The starting design is a 63-residue minibinder set against a DUF2750 domain-containing protein from an unclassified Nocardioides.

Target sequence: MDSVEREDFISEMYALVREEGFLYEAPLGATDRLPSGDVVHGPWDPNDCAKVLARWHVEGLIGLWVLRPAETDYEISAADASQLLDAPARWQPGTDDGLVSVVLTDPGAEVPYERWRQLALSSLAES

Starting binder sequence: LEALAQFSFRQVFREEEENGPKVPSEHLIKALEEFAKAGDEKGVAFVLWIYNKKKAEREAKRR

Co-folded model of the target and the binder:
């Protein structure tokens, strides 16, 4: 991933958080349909998505919430979040397993984008 | 099956922000049509349940 593509990736991961998107949606990317034409972002490597989200979760910037039909929504514990993000099934939409939503925390809302970006860059530098 | 793998609720909401809430998302309509063609009533119900839940949450945040 070159530096331009990396910056786009981080920006789009931050957008996922601001949009409170689903975990499985992170690798899919997105398309902006502008009057000037479409701007395509991604797709992204699920492993890179997991690194960034795990770092932001450990820093208290995001929460991970499970949404299931006929069930009360619940937040994944810090202890379970790392295990959840490594599970292949998290990157697939599942009707029986519910969906995991990426939620902005109150502390995260006060953190400027540059800090999110630096944490993401640090996480991506790990092998 | 493949339509579900490419379906994204965030894409639906990006289209609503771009076109206004009264213009139905083409992405959503296409996904519902594919589920309906396959006779997948559970898929339709699931997509609509999630869509309405996230829409209500987004509207609550605008307050």
């Amino acid at each position: 991933m070159d530096s331009v593509e990396r910056e786009d990736f981080i920006s789009e991961m931050y957008a996922l958080v601001r949009e409170e998107g689903f975990l499985y949606e992170a690798p899919l990317g997105a398309t902006d349909r502008l009057p000037s034409g479409d701007v395509v972002h991604g797709p992204w490597d699920p492993n890179d998505c997991a690194k960034v989200l795990a770092r932001w979760h450990v820093e208290g910037l995001i929460g991970l919430w499970v949404l299931r039909p006929a069930e009360t929504d619940y937040e994944i514990s810090a202890a379970d979040a790392s295990q959840l993000l490594d599970a292949p099934a998290r990157w697939q939409p599942g009707t029986d397993d519910g969906l995991v939503s990426v939620v902005l925390t109150d502390p995260g809302a006060e953190v400027p984008y540059e800090r999110w970006r630096q944490l993401a860059l640090s996480s991506l530098a790990e092998s | 099956l493949e339509a579900l793998a490419q379906f994204s609720f965030r894409q639906v909401f990006r289209e609503e922000e771009e076109n206004g809430p009264k213009v139905p998302s083409e992405h959503l309509i296409k996904a519902l049509e594919e589920f309906a063609k396959a006779g997948d009533e559970k898929g339709v119900a699931f997509v609509l349940w999630i869509y309405n839940k996230k829409k209500a949450e987004r509207e609550a945040k605008r307050r």

The binder sits mainly on its second and fourth helices. The second carries Arg10 and Arg14 to an acidic patch of the target, while the fourth lays Phe46, Trp49 and Ile50 across the target's Phe22, Leu67, Pro69 and Leu99. All structures and mutation effects here come from computational prediction, and none is measured. Each variant is built on the current lead, the best design so far, and compared with it. Mutated residues always belong to the binder, and the partners they touch belong to the target.

What happens with Arg10 to Gln, Glu15 to Arg and Glu57 to Asp? Arg10 forms salt bridges with the target's Glu12 and Glu19, Glu15 pairs with its Arg33, and Glu57 lies near its Glu20 and Asp73.

The calculation strongly disfavors this variant and cannot place it reliably. Gln10 gives up a useful charge and Arg15 would face another arginine, so either could be responsible.

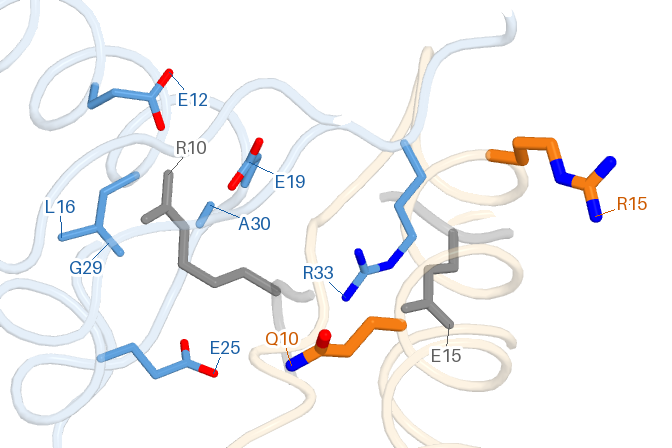
Arg10 to Gln and Glu15 to Arg, overlaid on the earlier pose, with old side chains gray, new ones orange and target residues, including Glu12, Glu19 and Arg33, blue. Here and below, any dashes link polar atoms that lie close in one sampled model; some don't hold up in repeat predictions, and the text doesn't count them.

How do Phe9 to Asn, Glu15 to His and Phe46 to Tyr fare? Phe9 rests on the target's Phe22, Glu15 pairs with Arg33, and Phe46 covers Pro69, Thr95 and Leu99.

Predicted affinity decreases, and the binder's position is again uncertain. Losing an aromatic contact and a salt bridge could explain this, though the mutations cannot be separated.

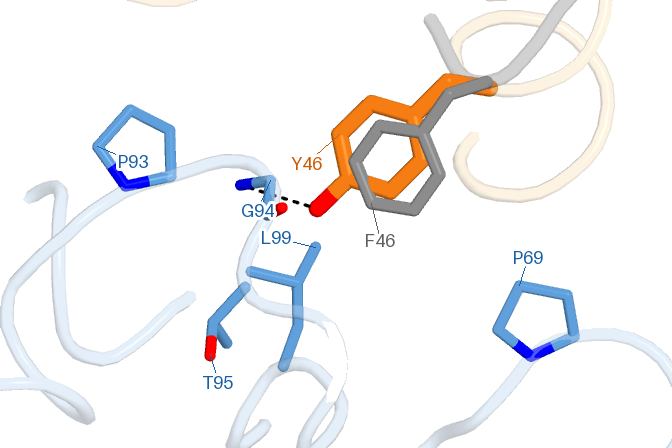
Phe46 to Tyr near the target's Pro69, Thr95 and Leu99.

What about Phe9 to Pro alone? Besides touching the target's Phe22, this residue at the start of the second helix makes a backbone hydrogen bond to Glu25.

The predicted effect is positive, and this becomes the current lead. Pro9 gives up that bond but lies against both Phe22 and Glu25, while the binder's Ser8 also settles against Glu25. Proline suits a helix's first turn and may steady this segment.

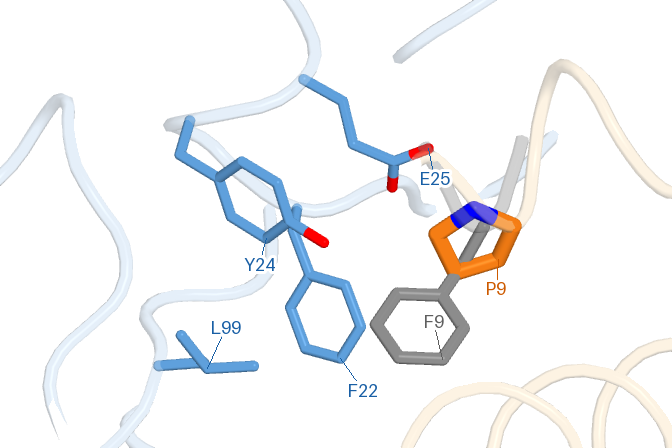
Phe9 to Pro beside the target's Phe22, Tyr24 and Glu25.

What follows from Glu34 to Ala, Phe46 to Arg and Lys53 to Arg? Glu34, in the third helix, has no lasting target contact. Phe46 now touches the target's Pro69 and Leu99, and Lys53 lies along Leu67 and pairs with Asp73.

The result is a predicted gain, and all three mutations are carried forward. Arg46 hydrogen-bonds to the backbone of Pro93 and Thr95, Arg53 keeps lysine's partners, and the binder's Trp49 now reaches Leu99. Arginine plausibly suits a loop's exposed carbonyls, but this variant cannot apportion the credit.

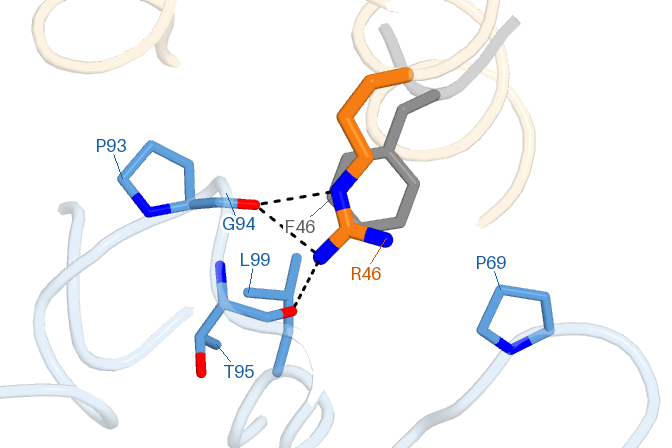
Phe46 to Arg beside the target's Pro93, Thr95 and Leu99.

Does Phe35 to Leu matter? This third-helix residue has no consistent contact with the target.

The calculation favors it, making it the current lead. Leu35 has no consistent partner either, so the contacts do not explain the result. The binder's own packing may be involved.

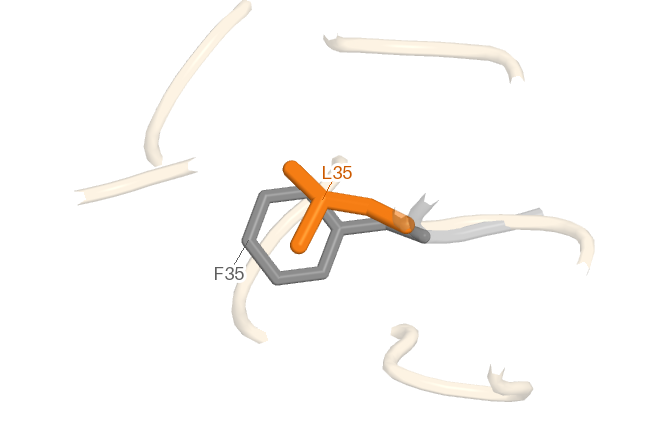
Phe35 to Leu, with no target residue near enough to draw.

What does Phe7 to Thr do? Phe7, in the loop before the second helix, bonds through its backbone to the target's Tyr24.

Predicted affinity decreases sharply. Thr7 keeps the bond, but the binder shifts and its Glu18 loses a hydrogen bond to the target's Arg33. The ring may help hold the binder's shape.

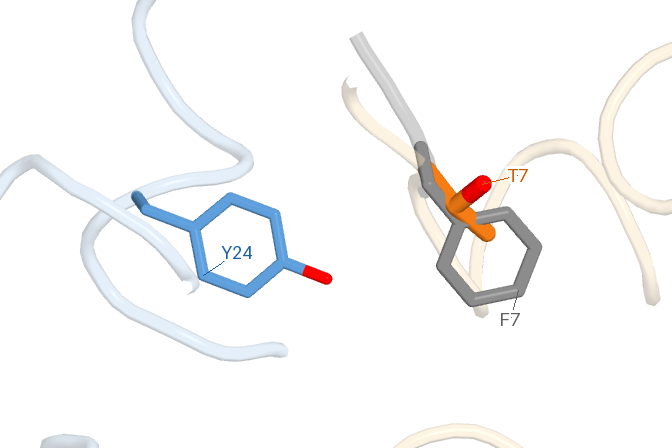
Phe7 to Thr next to the target's Tyr24.

How do Glu18 to Ser, Arg46 to Ala and Glu57 to Leu combine? Glu18 leans on the target's Arg33 and bonds to its backbone, Arg46 bonds to Pro93 and Thr95, and Glu57 only grazes Leu67 and Ser101.

The predicted effect is negative. Ser18 keeps the bond without the packing, Leu57 merely brushes Leu67, and Ala46 has no stable contact. The missing arginine bonds are a likely cause, though not an isolated one.

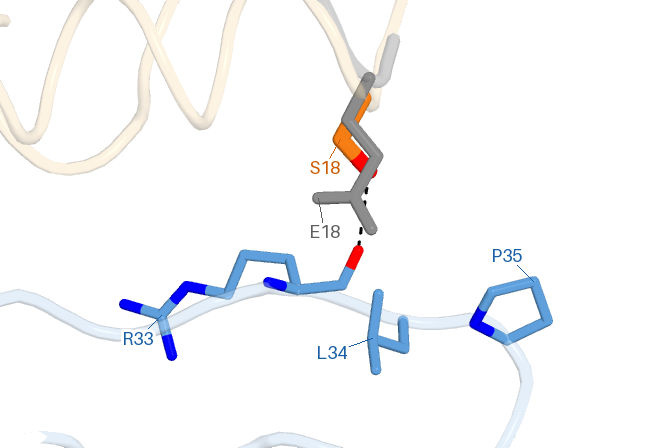
Glu18 to Ser near the target's Arg33 and Leu34.

What comes of Gln11 to Arg, Pro21 to Gly and Arg46 to Glu? Gln11 rests on the target's Thr31 and bonds to its backbone, Pro21 is a loop residue with no regular partner, and Arg46 holds Pro93 and Thr95.

The calculation disfavors the combination. Arg11 sits near the like-charged Arg33, Glu46 bonds only to Thr95, and the binder's Arg10 and Arg14 both lose the target's Glu12. A new salt bridge from binder Lys42 to target Asp96 apparently cannot compensate.

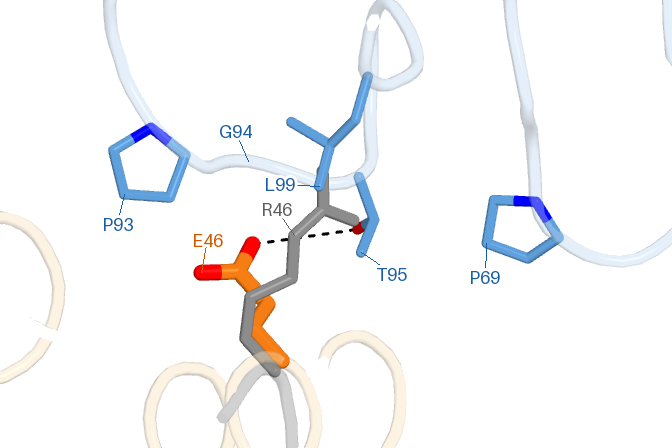
Arg46 to Glu beside the target's Pro93 and Thr95.

What about Leu4 to Ile, Glu18 to Lys and Ile50 to Leu? Leu4, in the first helix, touches the target's Pro93, Glu18 holds Arg33, and Ile50 nestles against Phe22, Tyr24 and Leu99.

This is a predicted loss. All those partners remain and Lys18 adds Leu34, so the contacts offer no clear explanation. Altered branching at position 4 or 50 might fit less snugly.

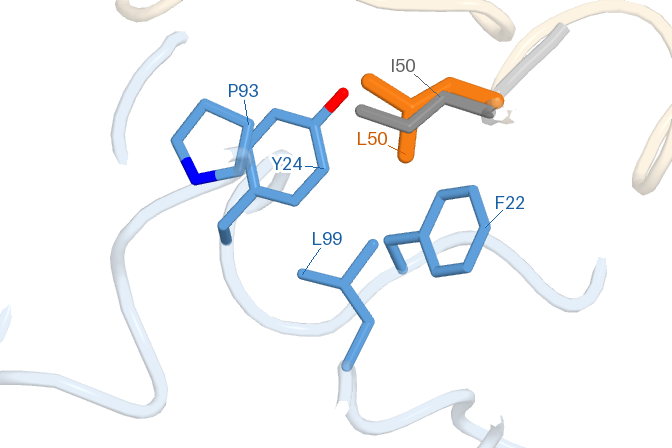
Ile50 to Leu among the target's Phe22, Tyr24 and Leu99.

How does Ser8 to Pro fare? Ser8, just before the second helix, lies against the target's Glu25 and hydrogen-bonds to it.

The predicted effect is strongly negative, with no dependable placement of the binder. Proline has neither a hydroxyl nor an amide hydrogen to offer Glu25, and it may also distort the loop.

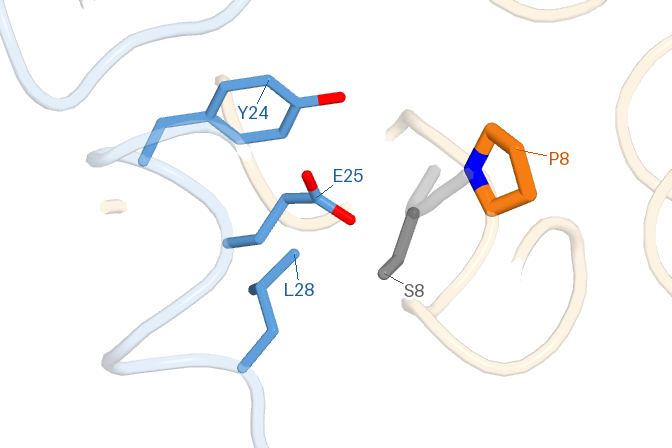
Ser8 to Pro, overlaid on the earlier pose, near the target's Tyr24, Glu25 and Leu28.

What happens with Arg14 to Ser, Glu18 to Thr and Arg53 to Tyr? Arg14 bridges the target's Glu12, Glu19 and Asp32, Glu18 holds Arg33, and Arg53 touches Leu67 and pairs with Asp73.

Predicted affinity decreases. Ser14 and Thr18 make no lasting contact, while Tyr53 touches Phe22 and Leu67 and hydrogen-bonds to Asp73. The lost salt bridges probably outweigh the added packing.

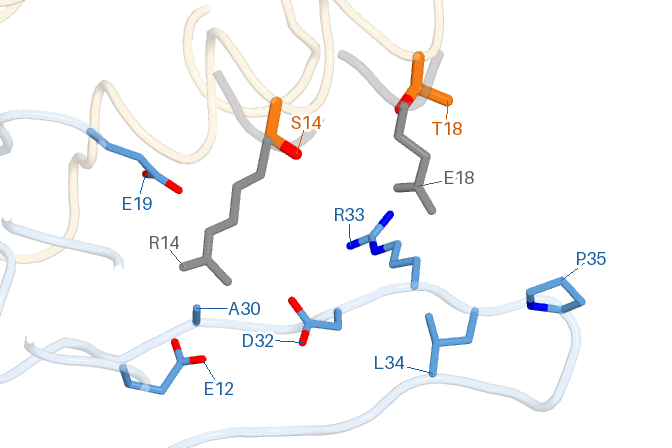
Arg14 to Ser and Glu18 to Thr near the target's Glu12, Glu19, Asp32 and Arg33.

What does Gln11 to Asp do alone? The glutamine lies on the target's Thr31 and bonds to its backbone.

It brings a large predicted loss. Asp11 holds no steady partner, and the binder's Ser8, Arg10 and Glu18 each lose a contact. Aspartate is shorter and lacks glutamine's donor group, which may loosen the whole helix from the target.

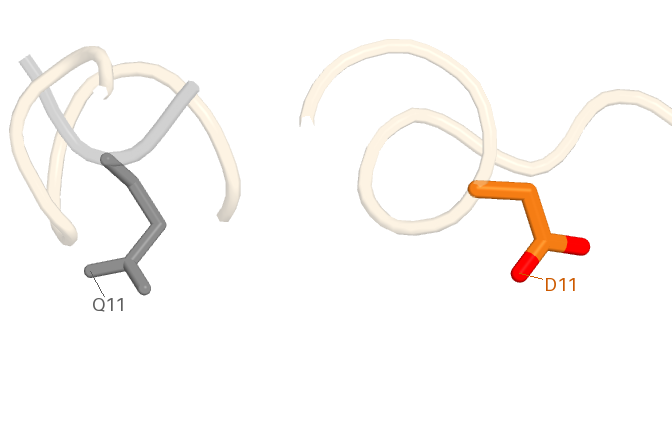
Gln11 to Asp, with the old binder overlaid on the new pose and no target residue close enough to draw.

How do Pro9 to Tyr, Ile50 to Tyr and Lys54 to Glu fare together? Pro9 touches the target's Phe22 and Glu25, and Ile50 meets Phe22, Tyr24 and Leu99. Lys54 lies along Gly21 and Phe22 and bonds to Ser101 and the Glu20 backbone.

The calculation strongly disfavors them. Tyr9 adds Tyr24 and Tyr50 bonds to the backbone of Leu67 and Leu99, but Glu54 keeps only Phe22, and the binder's Leu4 leaves the target's Pro93. Bulky rings may displace the binder, or the lost lysine bonds may dominate.

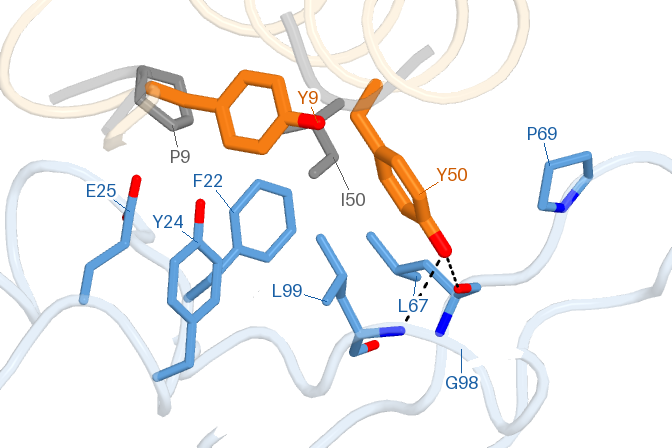
Ile50 to Tyr and Pro9 to Tyr near the target's Phe22, Tyr24, Glu25, Leu67 and Leu99.

What is the effect of Trp49 to Leu? The tryptophan spans the target's Leu67, Arg68, Pro69 and Leu99.

Predicted affinity decreases steeply. Leu49 reaches only Pro69, and the binder's Ile50 loses the target's Tyr24. Leucine is hydrophobic too, but seems too small for this broad patch.

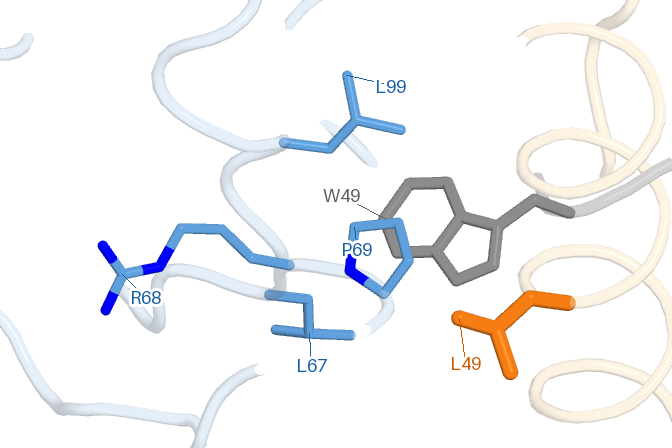
Trp49 to Leu against the target's Leu67, Arg68, Pro69 and Leu99.

What does the charge reversal Glu18 to Arg do? Glu18 lies along the target's Arg33 and bonds to its backbone.

The predicted effect is neutral, so the current lead stays. Arg18 keeps both interactions, suggesting that reach matters more here than charge.

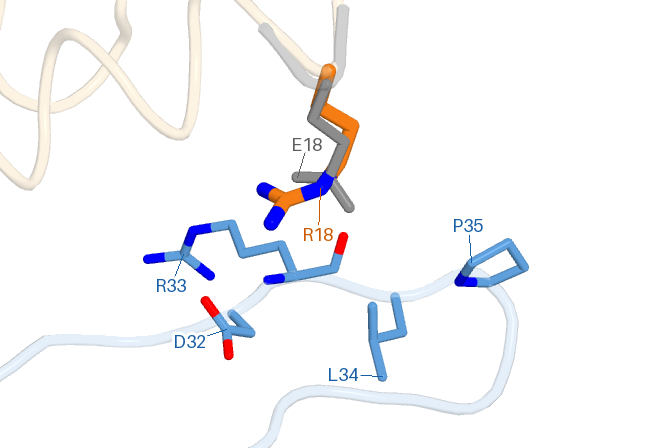
Glu18 to Arg beside the target's Asp32, Arg33 and Leu34.

What follows from Ser8 to Met, Gln11 to Trp and Arg14 to His? These residues engage, respectively, the target's Glu25, its Thr31, and its Glu12, Glu19 and Asp32.

The predicted loss is large, and no trustworthy pose emerges. Three polar anchors change at once, probably too much for this edge of the interface.

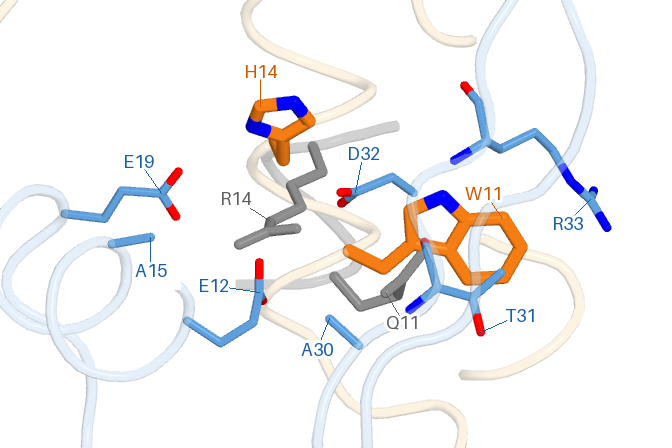
Arg14 to His and Gln11 to Trp near the target's Glu12, Glu19, Thr31 and Asp32.

What happens when Arg46 to Phe restores the starting residue? The arginine bonds to the backbone of the target's Pro93 and Thr95.

The calculation strongly disfavors this. Phe46 touches Pro93, Gly94, Thr95 and Leu99 but makes neither bond. This single mutation isolates the value of Arg46 and suggests that the loop prefers hydrogen-bond donors to nonpolar cover.

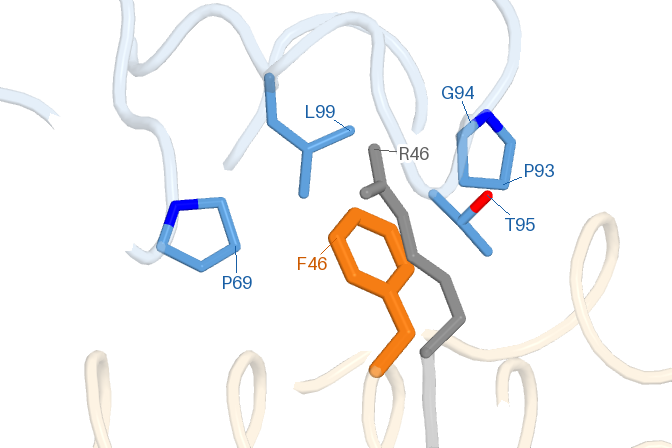
Arg46 to Phe beside the target's Pro93, Gly94, Thr95 and Leu99.

How does Arg14 to Tyr fare? Arg14 rests on the target's Ala30 and pairs with Glu12, Glu19 and Asp32.

The predicted effect is negative. Tyr14 only skims Asp32, and the binder's Arg10 loses its bridge to Glu12. A neutral ring seems a poor substitute for a positive charge among three acids.

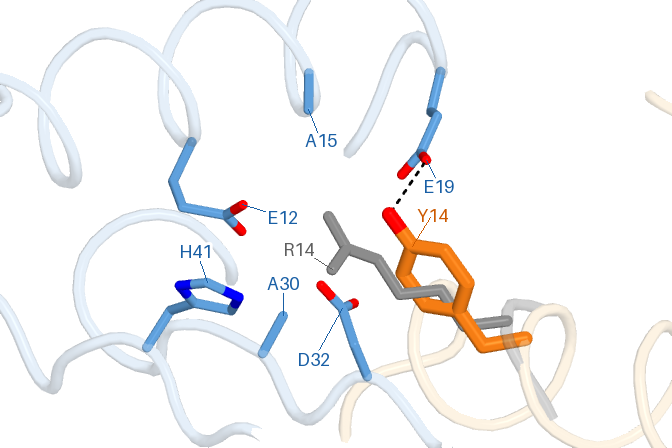
Arg14 to Tyr near the target's Glu12, Glu19 and Asp32.

The best design overall is the lead that gained Leu35, carrying Phe9 to Pro, Glu34 to Ala, Phe35 to Leu, Phe46 to Arg and Lys53 to Arg. The calculation favors it greatly over the start and models its interface with confidence.

Final binder sequence: LEALAQFSPRQVFREEEENGPKVPSEHLIKALEALAKAGDEKGVARVLWIYNRKKAEREAKRR

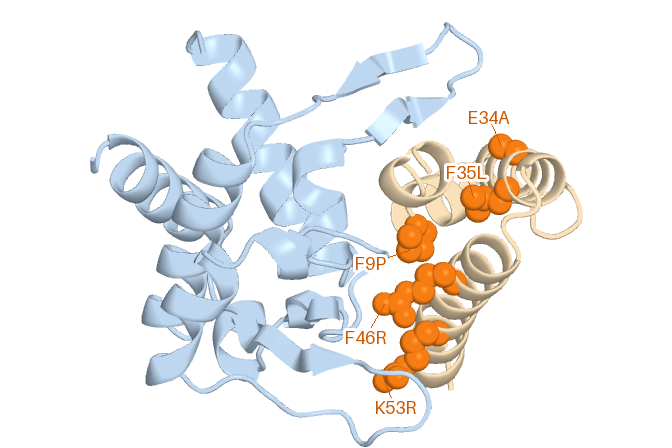
The final complex, with the target pale blue, the binder pale orange and side chains that differ from the start as orange spheres.

Against this target, the predictions favor arginines at binder positions 10 and 14 facing the target's Glu12, Glu19 and Asp32, although only position 14 is tested alone. Around them, they favor Ser8 and Pro9 against the target's Glu25, and Gln11 reaching its Thr31. Binder position 18 accepts a long side chain of either charge.

On the fourth helix, they favor Arg46 donating hydrogen bonds to the target's Pro93 and Thr95, and the broad ring of Trp49 over its Leu67, Pro69 and Leu99. The binder's Ile50, Arg53 and Lys54 also look worth keeping, on evidence from combined mutations only. Phe7 and Leu35 are preferred for reasons their contacts do not reveal. The changes to avoid are proline at binder position 8, aspartate at 11, a smaller side chain at 49, and trading the arginine at 14 or 46 for an aromatic ring.